The target is a DUF5329 domain-containing protein from Variovorax.

Target sequence: MNLIRFLQRLLATTAVALCVAGLAYATPSPSEQKVIETLIERVADHKSMKFMRNGEEHDAAEAARHLRAKYDHFKDKIVTAEDFIRLCGTRSEVTKVPYKVRTANKGTRNSADFLHEELRQVRRQAKV

Starting nanobody, numbered sequentially along the chain: QVQLVESGGGLVQSGDSLRLSCTASGRIESFDVIGWYRQAPGKRRELVADIFKSGKKVYADSVKGRFTISRDNTKDTVYLQMNSLKPEDTAVYYCNADDFYHFAYYWGKGTQVTVSS

Computed backbone of the complex, before any changes:
Amino acid sequence: MNLIRFLQRLLATTAVALCVAGLAYATPSPSEQKVIETLIERVADHKSMKFMRNGEEHDAAEAARHLRAKYDHFKDKIVTAEDFIRLCGTRSEVTKVPYKVRTANKGTRNSADFLHEELRQVRRQAKV
Amino acid sequence: QVQLVESGGGLVQSGDSLRLSCTASGRIESFDVIGWYRQAPGKRRELVADIFKSGKKVYADSVKGRFTISRDNTKDTVYLQMNSLKPEDTAVYYCNADDFYHFAYYWGKGTQVTVSS
Repeated sequence: MNLIRFLQRLLATTAVALCVAGLAYATPSPSEQKVIETLIERVADHKSMKFMRNGEEHDAAEAARHLRAKYDHFKDKIVTAEDFIRLCGTRSEVTKVPYKVRTANKGTRNSADFLHEELRQVRRQAKV
Repeated sequence: QVQLVESGGGLVQSGDSLRLSCTASGRIESFDVIGWYRQAPGKRRELVADIFKSGKKVYADSVKGRFTISRDNTKDTVYLQMNSLKPEDTAVYYCNADDFYHFAYYWGKGTQVTVSS
């Protein structure tokens, strides 16, 4: 096999790989999707937490349900867990009022701040 | 204002099946999520099953493989098929719907399911 035919095969293989890589930018990687799903599960497991949106208080299971509904709605705009927090866990789409959480140990604070703290723990645990 | 009406509860024996229905007075396809919660005496209310607008389904671990949620948009009804019932499934079952773009969050009145051993 001569050098010219080898180089032509290498270039064709590279071009296909670049096209496939370009198609992946709109969705989270499998590992990042697992991070997002773990984050939602941690919310559901905060059984004493209250999630507050638009003047109504919700329990942990309702909060996780709401986050899953927004994740489903925005999934084609989410690549990272930080995107998920910004689009799903931060504020009402219509009123723009920030979501709040109340936990026993830290009182009432922005849902986004709570979720970023949880995300830091999830990312630390993912390191071996 | 939408109303949710549950039906299909009752007294059954362990191993039996029941089907719960939740009928909405409005279009169920407009909700972002609709599904079922249950509350047993002395316990917190827990998620049982949800169906999302996209058709994605989520189940509590305690009911996976035994319960199936489904939706009929032509009848504005959500079903919960409950197979292989256990005494631990004894609870009041509530239908709940969330339409977070219209600030609409609805609970049904609940239907009692009792599973005797």

All structures and outcomes described here are computed predictions, and none was measured.

Q: Nanobody Val33, in CDR1, rests against target Arg65 and Ala69, while CDR3's Ala97 grazes Arg65. What does Val33→Ser/Ala97→Trp do?

A: The variant ranks worse than the start and has no reliable pose. Serine offers less nonpolar surface and tryptophan may crowd the site, but their effects cannot be separated.

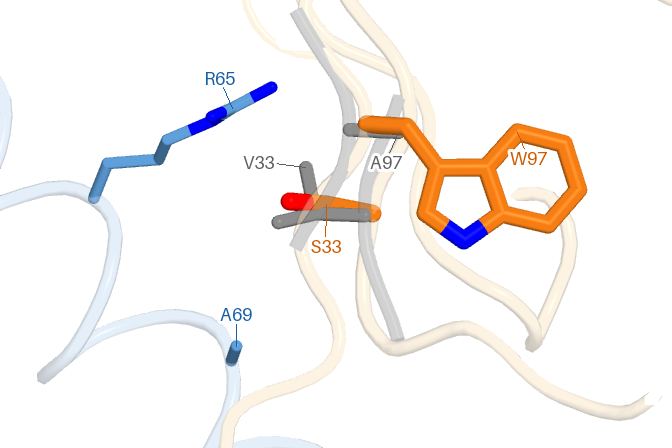
Val33→Ser/Ala97→Trp overlaid on the earlier pose, with old side chains gray, new ones orange and target Arg65 and Ala69 blue. Throughout, dashed lines are the polar contacts of just the one model drawn; the text counts only contacts that most of the models share.

Q: Ile34 in CDR1 brushes target Arg65, and Asp50 in CDR2 forms a salt bridge with it. How does Ile34→Phe/Asp50→Ser fare?

A: Predicted binding is weaker, and the placement is uncertain. Serine cannot balance the arginine's charge, a plausible cost, though the larger phenylalanine may also matter.

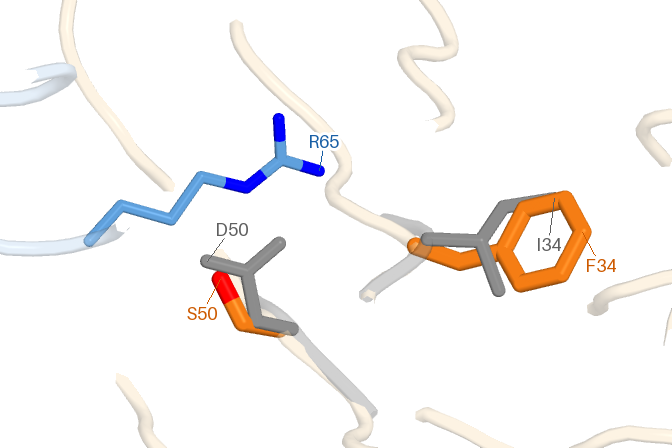
Ile34→Phe/Asp50→Ser on the earlier pose, beside target Arg65.

Q: CDR2's Phe52 lies against target Arg68 and Ala69, and CDR3's Phe100 against His66, Ala69 and Lys70. What about Phe52→Asn/Phe100→Gln?

A: This is a predicted loss, without a trustworthy pose. Polar amides probably cover this stretch of target helix less well than nonpolar side chains.

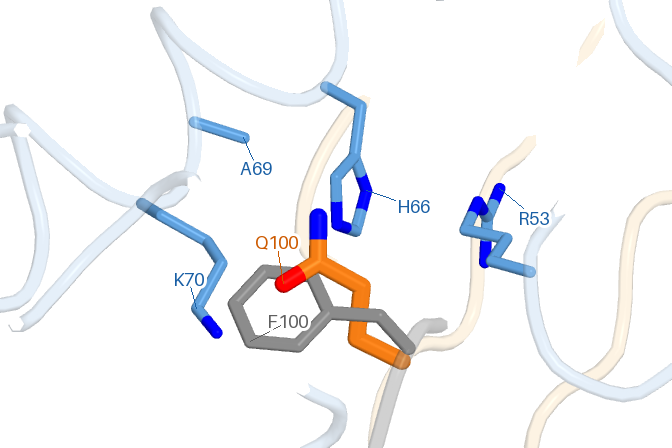
Phe100→Gln on the earlier pose, near target His66, Ala69 and Lys70.

Q: Gly35 in CDR1 just reaches target Arg65. Tyr105 in CDR3 contacts His58 and Glu62, hydrogen-bonding to the latter. What follows from Gly35→Trp/Tyr105→His?

A: The variant is predicted to bind worse, and its position is unresolved. There may be no room for tryptophan where glycine stood.

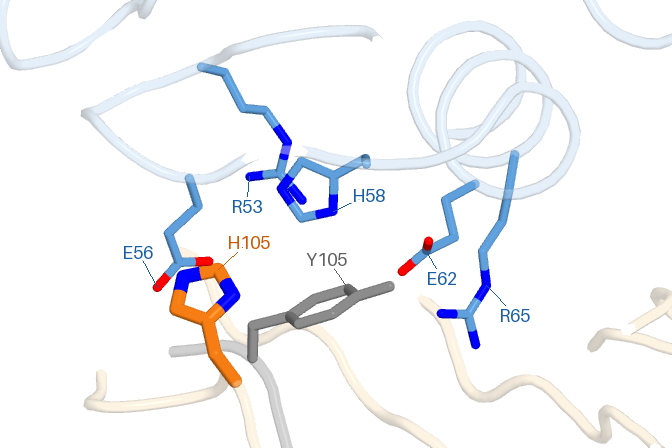
Tyr105→His on the earlier pose, near target His58 and Glu62.

Q: Ala97 sits at the edge of target Arg65, and Tyr105 meets His58 and Glu62. How does Ala97→Ser/Tyr105→Ala compare?

A: It ranks worse, with no dependable pose. Alanine perhaps gives up the tyrosine's interactions without supplying any replacement.

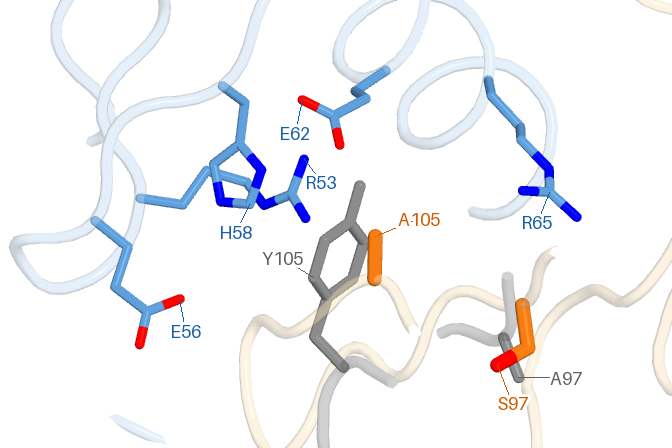
Ala97→Ser/Tyr105→Ala near target His58, Glu62 and Arg65.

Q: Gly35, Asp50 and CDR3's Asn96 surround target Arg65, with Asn96 hydrogen-bonding to it, while Phe52 covers Arg68 and Ala69. What comes of Gly35→Asp/Asp50→Ser/Phe52→Tyr/Asn96→Gln?

A: Predicted binding weakens, and no convincing pose emerges. Moving the acid from position 50 to 35 and lengthening the amide may disrupt the fit around Arg65.

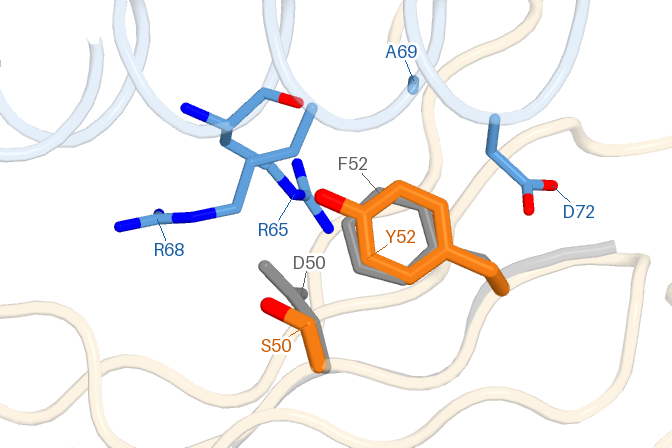
Asp50→Ser/Phe52→Tyr on the earlier pose, with target Arg65, Arg68 and Ala69.

Q: In CDR3, Asp98 pairs with target Arg53, and Phe103 leans on Asn54, Val94 and Thr95. What does Asp98→Lys/Phe103→Tyr bring?

A: It brings a predicted loss and an uncertain placement. Lysine puts positive charge where an arginine had a partner, so repulsion is a possible cause.

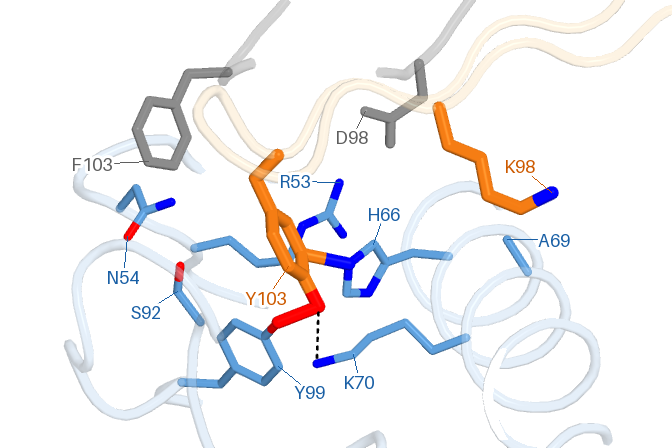
Asp98→Lys/Phe103→Tyr near target Arg53 and Asn54.

Q: Val58 in CDR2 has no lasting target contact, whereas Tyr105 meets His58 and Glu62 on the target. How does Val58→Asp/Tyr105→Ala do?

A: It is predicted to bind worse, again without a reliable pose. Both variants with Ala105 have lost, which casts suspicion on it without isolating it. The starting design remains the current lead.

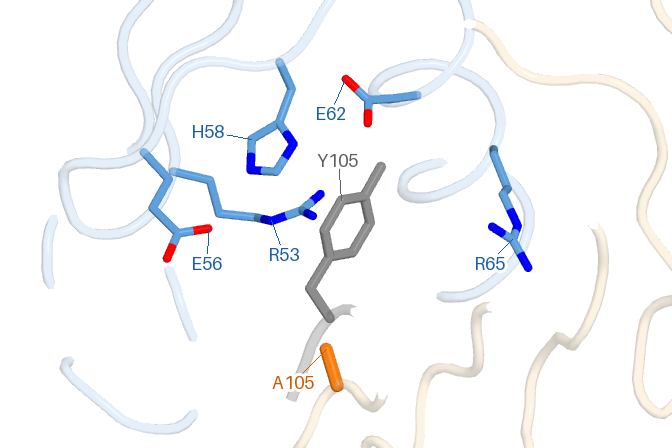
Tyr105→Ala near target His58 and Glu62.

Q: Asp32 in CDR1 makes no steady contact, and Asp98 has its salt bridge to target Arg53. What happens with Asp32→Asn/Asp98→Phe?

A: Predicted binding is stronger, and this variant becomes the current lead. Phe98 settles against target His66, and Asn32 lightly touches Ala69 and His73. Nanobody Lys56 comes near the like-charged Arg68, while Phe103 leaves Thr95 and Tyr105 leaves His58. Covering the helix with a ring may outweigh the lost salt bridge, though Asn32 could contribute.

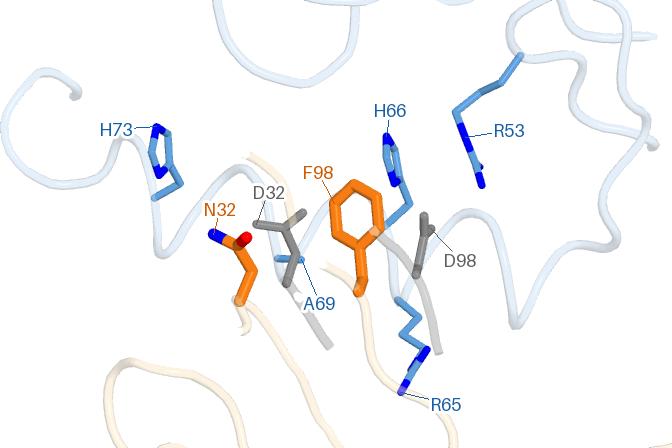
Asp32→Asn/Asp98→Phe with target Arg53, His66, Ala69 and His73.

Q: Ile34 skims target Arg65, and CDR2's Lys56 lies against Arg68 despite their shared charge. What is the effect of Ile34→Leu/Lys56→Ile?

A: The variant ranks worse than the current lead. Leu34 keeps its faint contact, Ile56 only grazes target Asp72, and nanobody Ser54 gains a backbone hydrogen bond to Asp72. Losing contact with Arg68 may cost more than relieving the repulsion saves.

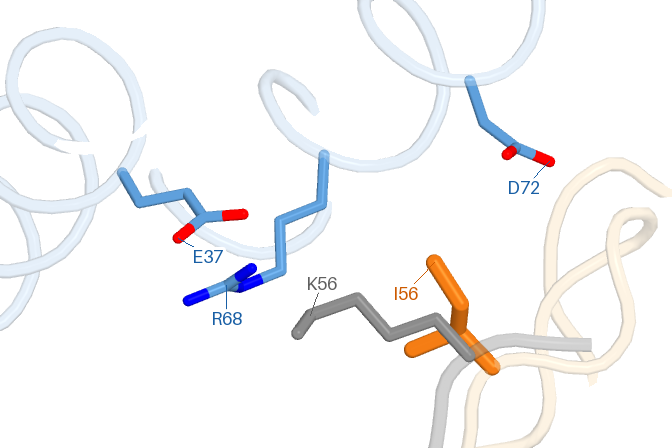
Lys56→Ile among target Glu37, Arg68 and Asp72.

Q: Val33 and Asp50 meet target Arg65, CDR2's Lys53 brushes Asp72, and Phe100 now contacts Lys70, His73, Phe74 and Glu93. What about Val33→Asp/Asp50→Leu/Lys53→Arg/Phe100→Tyr?

A: The result is a predicted loss. Asp33 takes over the salt bridge to Arg65, Leu50 still touches that residue, and the nanobody's new Arg53 stays marginal. Tyr100 reaches His66 but leaves Phe74 and Glu93, and framework Arg45 loses its salt bridge to target Glu62. An acid at 33 may be an imperfect stand-in for Asp50, but the other substitutions cloud the comparison.

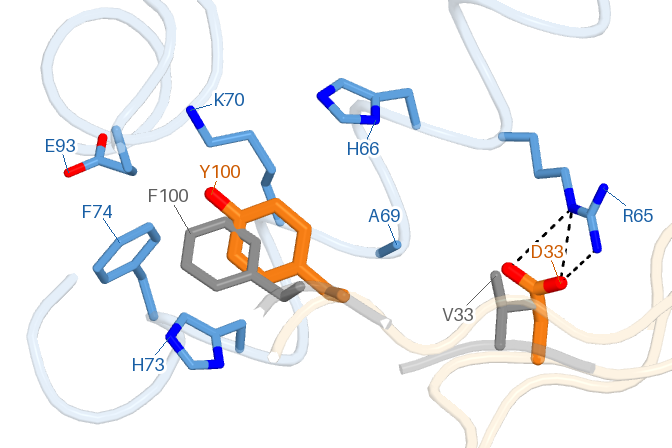
Val33→Asp/Phe100→Tyr with target Arg65, His66, Lys70, His73 and Phe74.

Q: Lys56 adjoins target Arg68, Phe100 spans Lys70, His73, Phe74 and Glu93, Phe103 touches Val94, and Tyr105 now hydrogen-bonds to Arg53 and His66. How does Lys56→Arg/Phe100→Val/Phe103→Asp/Tyr105→Asp fare?

A: It is predicted to bind far better, and all four substitutions enter the current lead. Arg56 stays against Arg68 and adds a salt bridge to target Glu37. Val100 fits against Ala69, Lys70, His73 and Phe74.

Both aspartates pair with target Arg53. Asp103 also hydrogen-bonds to target Asn54 and Ser92 while retaining Val94, and Asp105 bridges to Arg65 as well. Nanobody Ser54 loses its hydrogen bond to Asp72. Better charge matching probably explains much of the gain, although no single substitution can be credited.

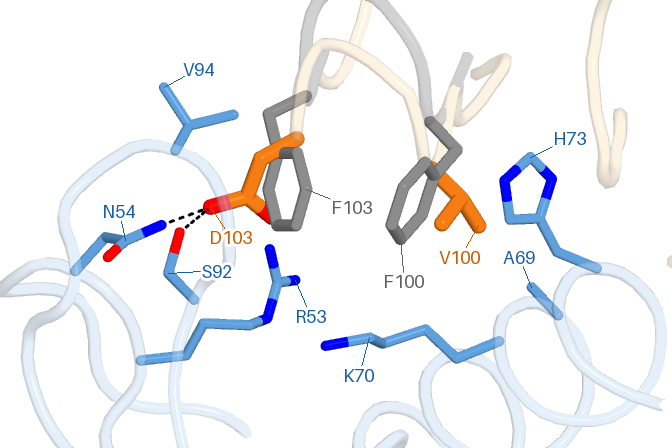
Phe100→Val/Phe103→Asp with target Arg53, Asn54, Ala69, His73 and Ser92.

Q: Asp50, Asp103 and Asp105 pair with target Arg65, Arg53 or both, and CDR2's Ser54 grazes Asp72. What does Asp50→Gln/Ser54→Glu/Asp103→Thr/Asp105→Ala do?

A: Predicted binding is far weaker, with no credible pose. The arginines lose their acidic partners and a glutamate arrives near Asp72, so both lost attraction and new repulsion are plausible.

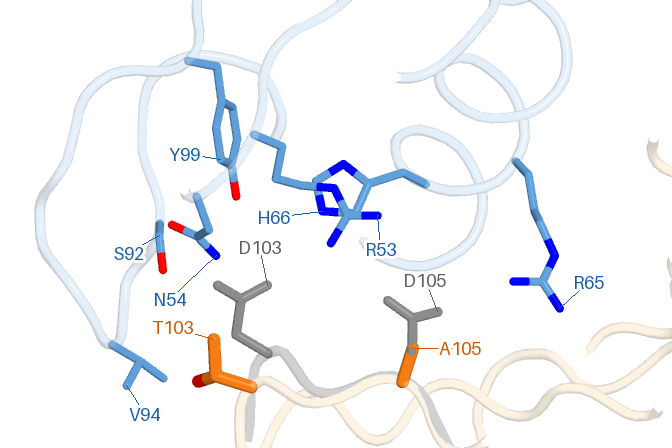
Asp103→Thr/Asp105→Ala on the earlier pose, near target Arg53, Asn54 and Arg65.

Q: Gly35 lies just within reach of target Arg65, while Arg56 engages Glu37 and Arg68. Where does Gly35→Arg/Arg56→Gly rank?

A: It ranks far worse. The nanobody shifts, leaving Gly56 without steady contact and Arg35 only skimming Arg65, His66 and Ala69. Val33 and Asp50 lose their close fit against Arg65, despite new contacts elsewhere with Asp72 and His73. A bulky cation beside Arg65 and the missing Glu37 salt bridge could both be responsible.

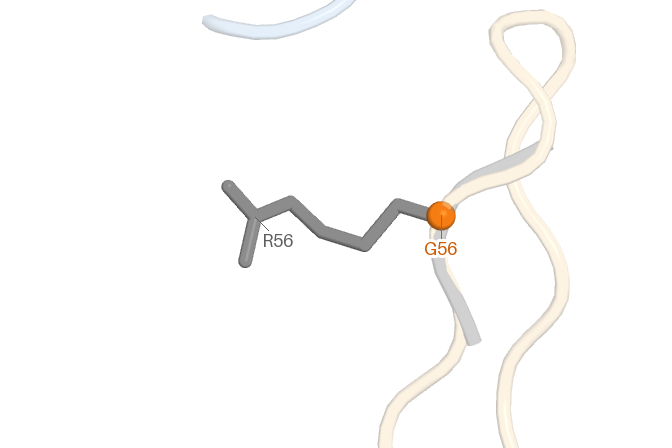
Arg56→Gly, with the old binder overlaid on the new pose and no target residue close enough to draw.

Q: Ser54 makes only faint contact with target Asp72, as does CDR3's Tyr101 with Val94. What follows from Ser54→Asn/Tyr101→Ser?

A: This is a predicted gain, and both substitutions join the current lead. Nanobody Asn54 hydrogen-bonds to Asp72, and Ser101 lightly touches His73 and Val94. Asp105 loses its salt bridge to Arg65. The amide's longer reach may help, while the tyrosine ring was apparently contributing little.

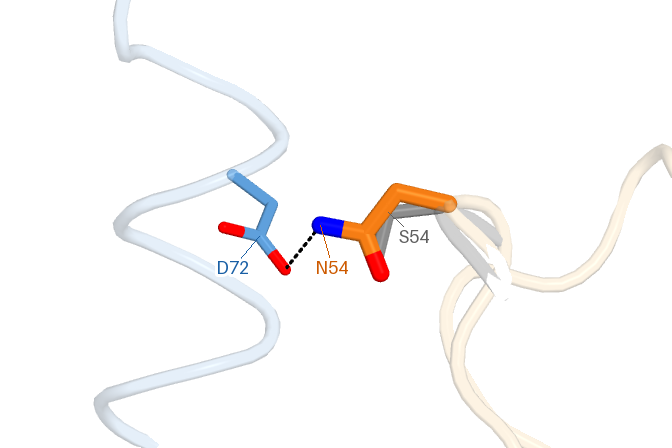
Ser54→Asn beside target Asp72.

Q: Phe52 lies across target Arg65, Arg68 and Ala69, and Phe98 across His66 and Ala69. How does Phe52→Tyr/Phe98→Gln compare?

A: The predicted loss is large. Tyr52 no longer rests on Arg65, and Gln98 keeps His66 but leaves Ala69. Nanobody Asn32 loses a hydrogen bond to His73, and framework Leu47 parts from Ala61 and Arg65. Poorer coverage of the helix is a likely reason, though either substitution could dominate.

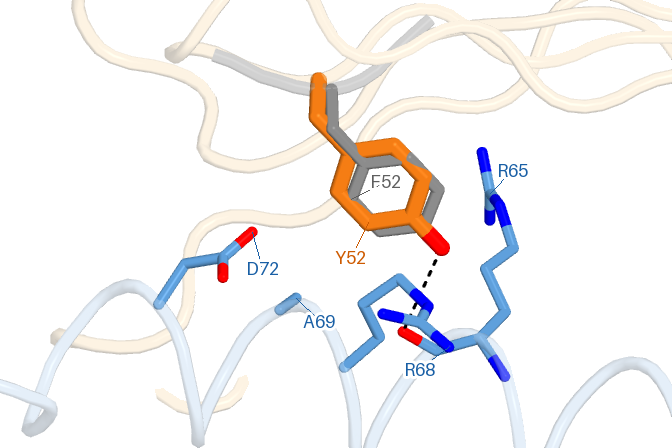
Phe52→Tyr with target Arg65, Arg68, Ala69 and Asp72.

Q: Asn96 hydrogen-bonds to target Arg65, and Phe98 covers His66 and Ala69. What comes of Asn96→Ser/Phe98→Tyr?

A: Predicted binding is about the same, so the current lead stays. Ser96 keeps a hydrogen bond to Arg65 and adds a backbone one, while Tyr98 covers the same residues as phenylalanine. Both seem to preserve the needed chemistry. The Asn32 and Leu47 contacts vanish here too, so their loss alone is unlikely to explain the previous variant's drop.

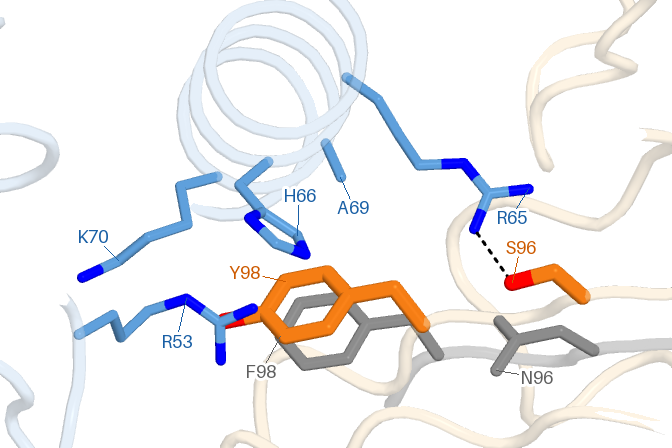
Asn96→Ser/Phe98→Tyr with target Arg65, His66 and Ala69.

The best design overall carries Asp32→Asn/Ser54→Asn/Lys56→Arg/Asp98→Phe/Phe100→Val/Tyr101→Ser/Phe103→Asp/Tyr105→Asp. It ranks far better than the start, and its interface is predicted with confidence.

Final sequence: QVQLVESGGGLVQSGDSLRLSCTASGRIESFNVIGWYRQAPGKRRELVADIFKNGRKVYADSVKGRFTISRDNTKDTVYLQMNSLKPEDTAVYYCNAFDVSHDADYWGKGTQVTVSS

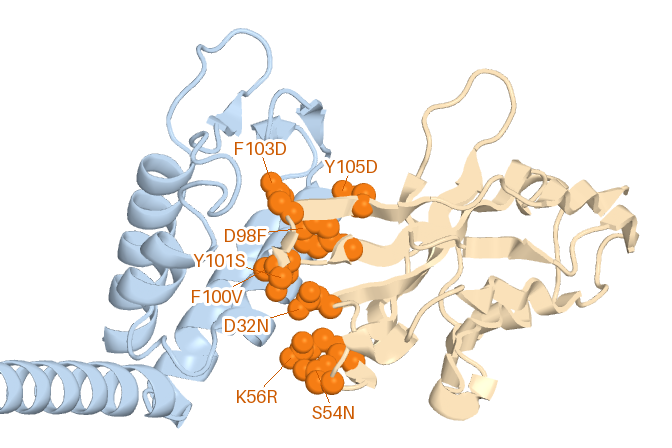
The whole final complex, with the target pale blue, the nanobody pale orange and side chains that differ from the start as orange spheres.

For this target, the predictions favor acidic partners for two arginines: nanobody Asp50 for target Arg65, and Asp103 and Asp105 for target Arg53. Around Arg65 they favor Val33, framework Leu47 and a small hydrogen-bonding residue at 96. The target helix from Arg65 to Phe74 suits nonpolar cover, supplied by Phe52, an aromatic ring at 98 and a compact Val100. At the edges, Arg56 pairs with target Glu37 and Asp72, while nanobody Asn54 and Asn32 hydrogen-bond to Asp72 and His73, respectively.

The predictions disfavor removing those acids, replacing Gly35 with something bulky or charged, shortening Arg56 to glycine, and putting polar amides at 52, 98 or 100. Because the substitutions always came in groups, each preference for a single position remains an inference.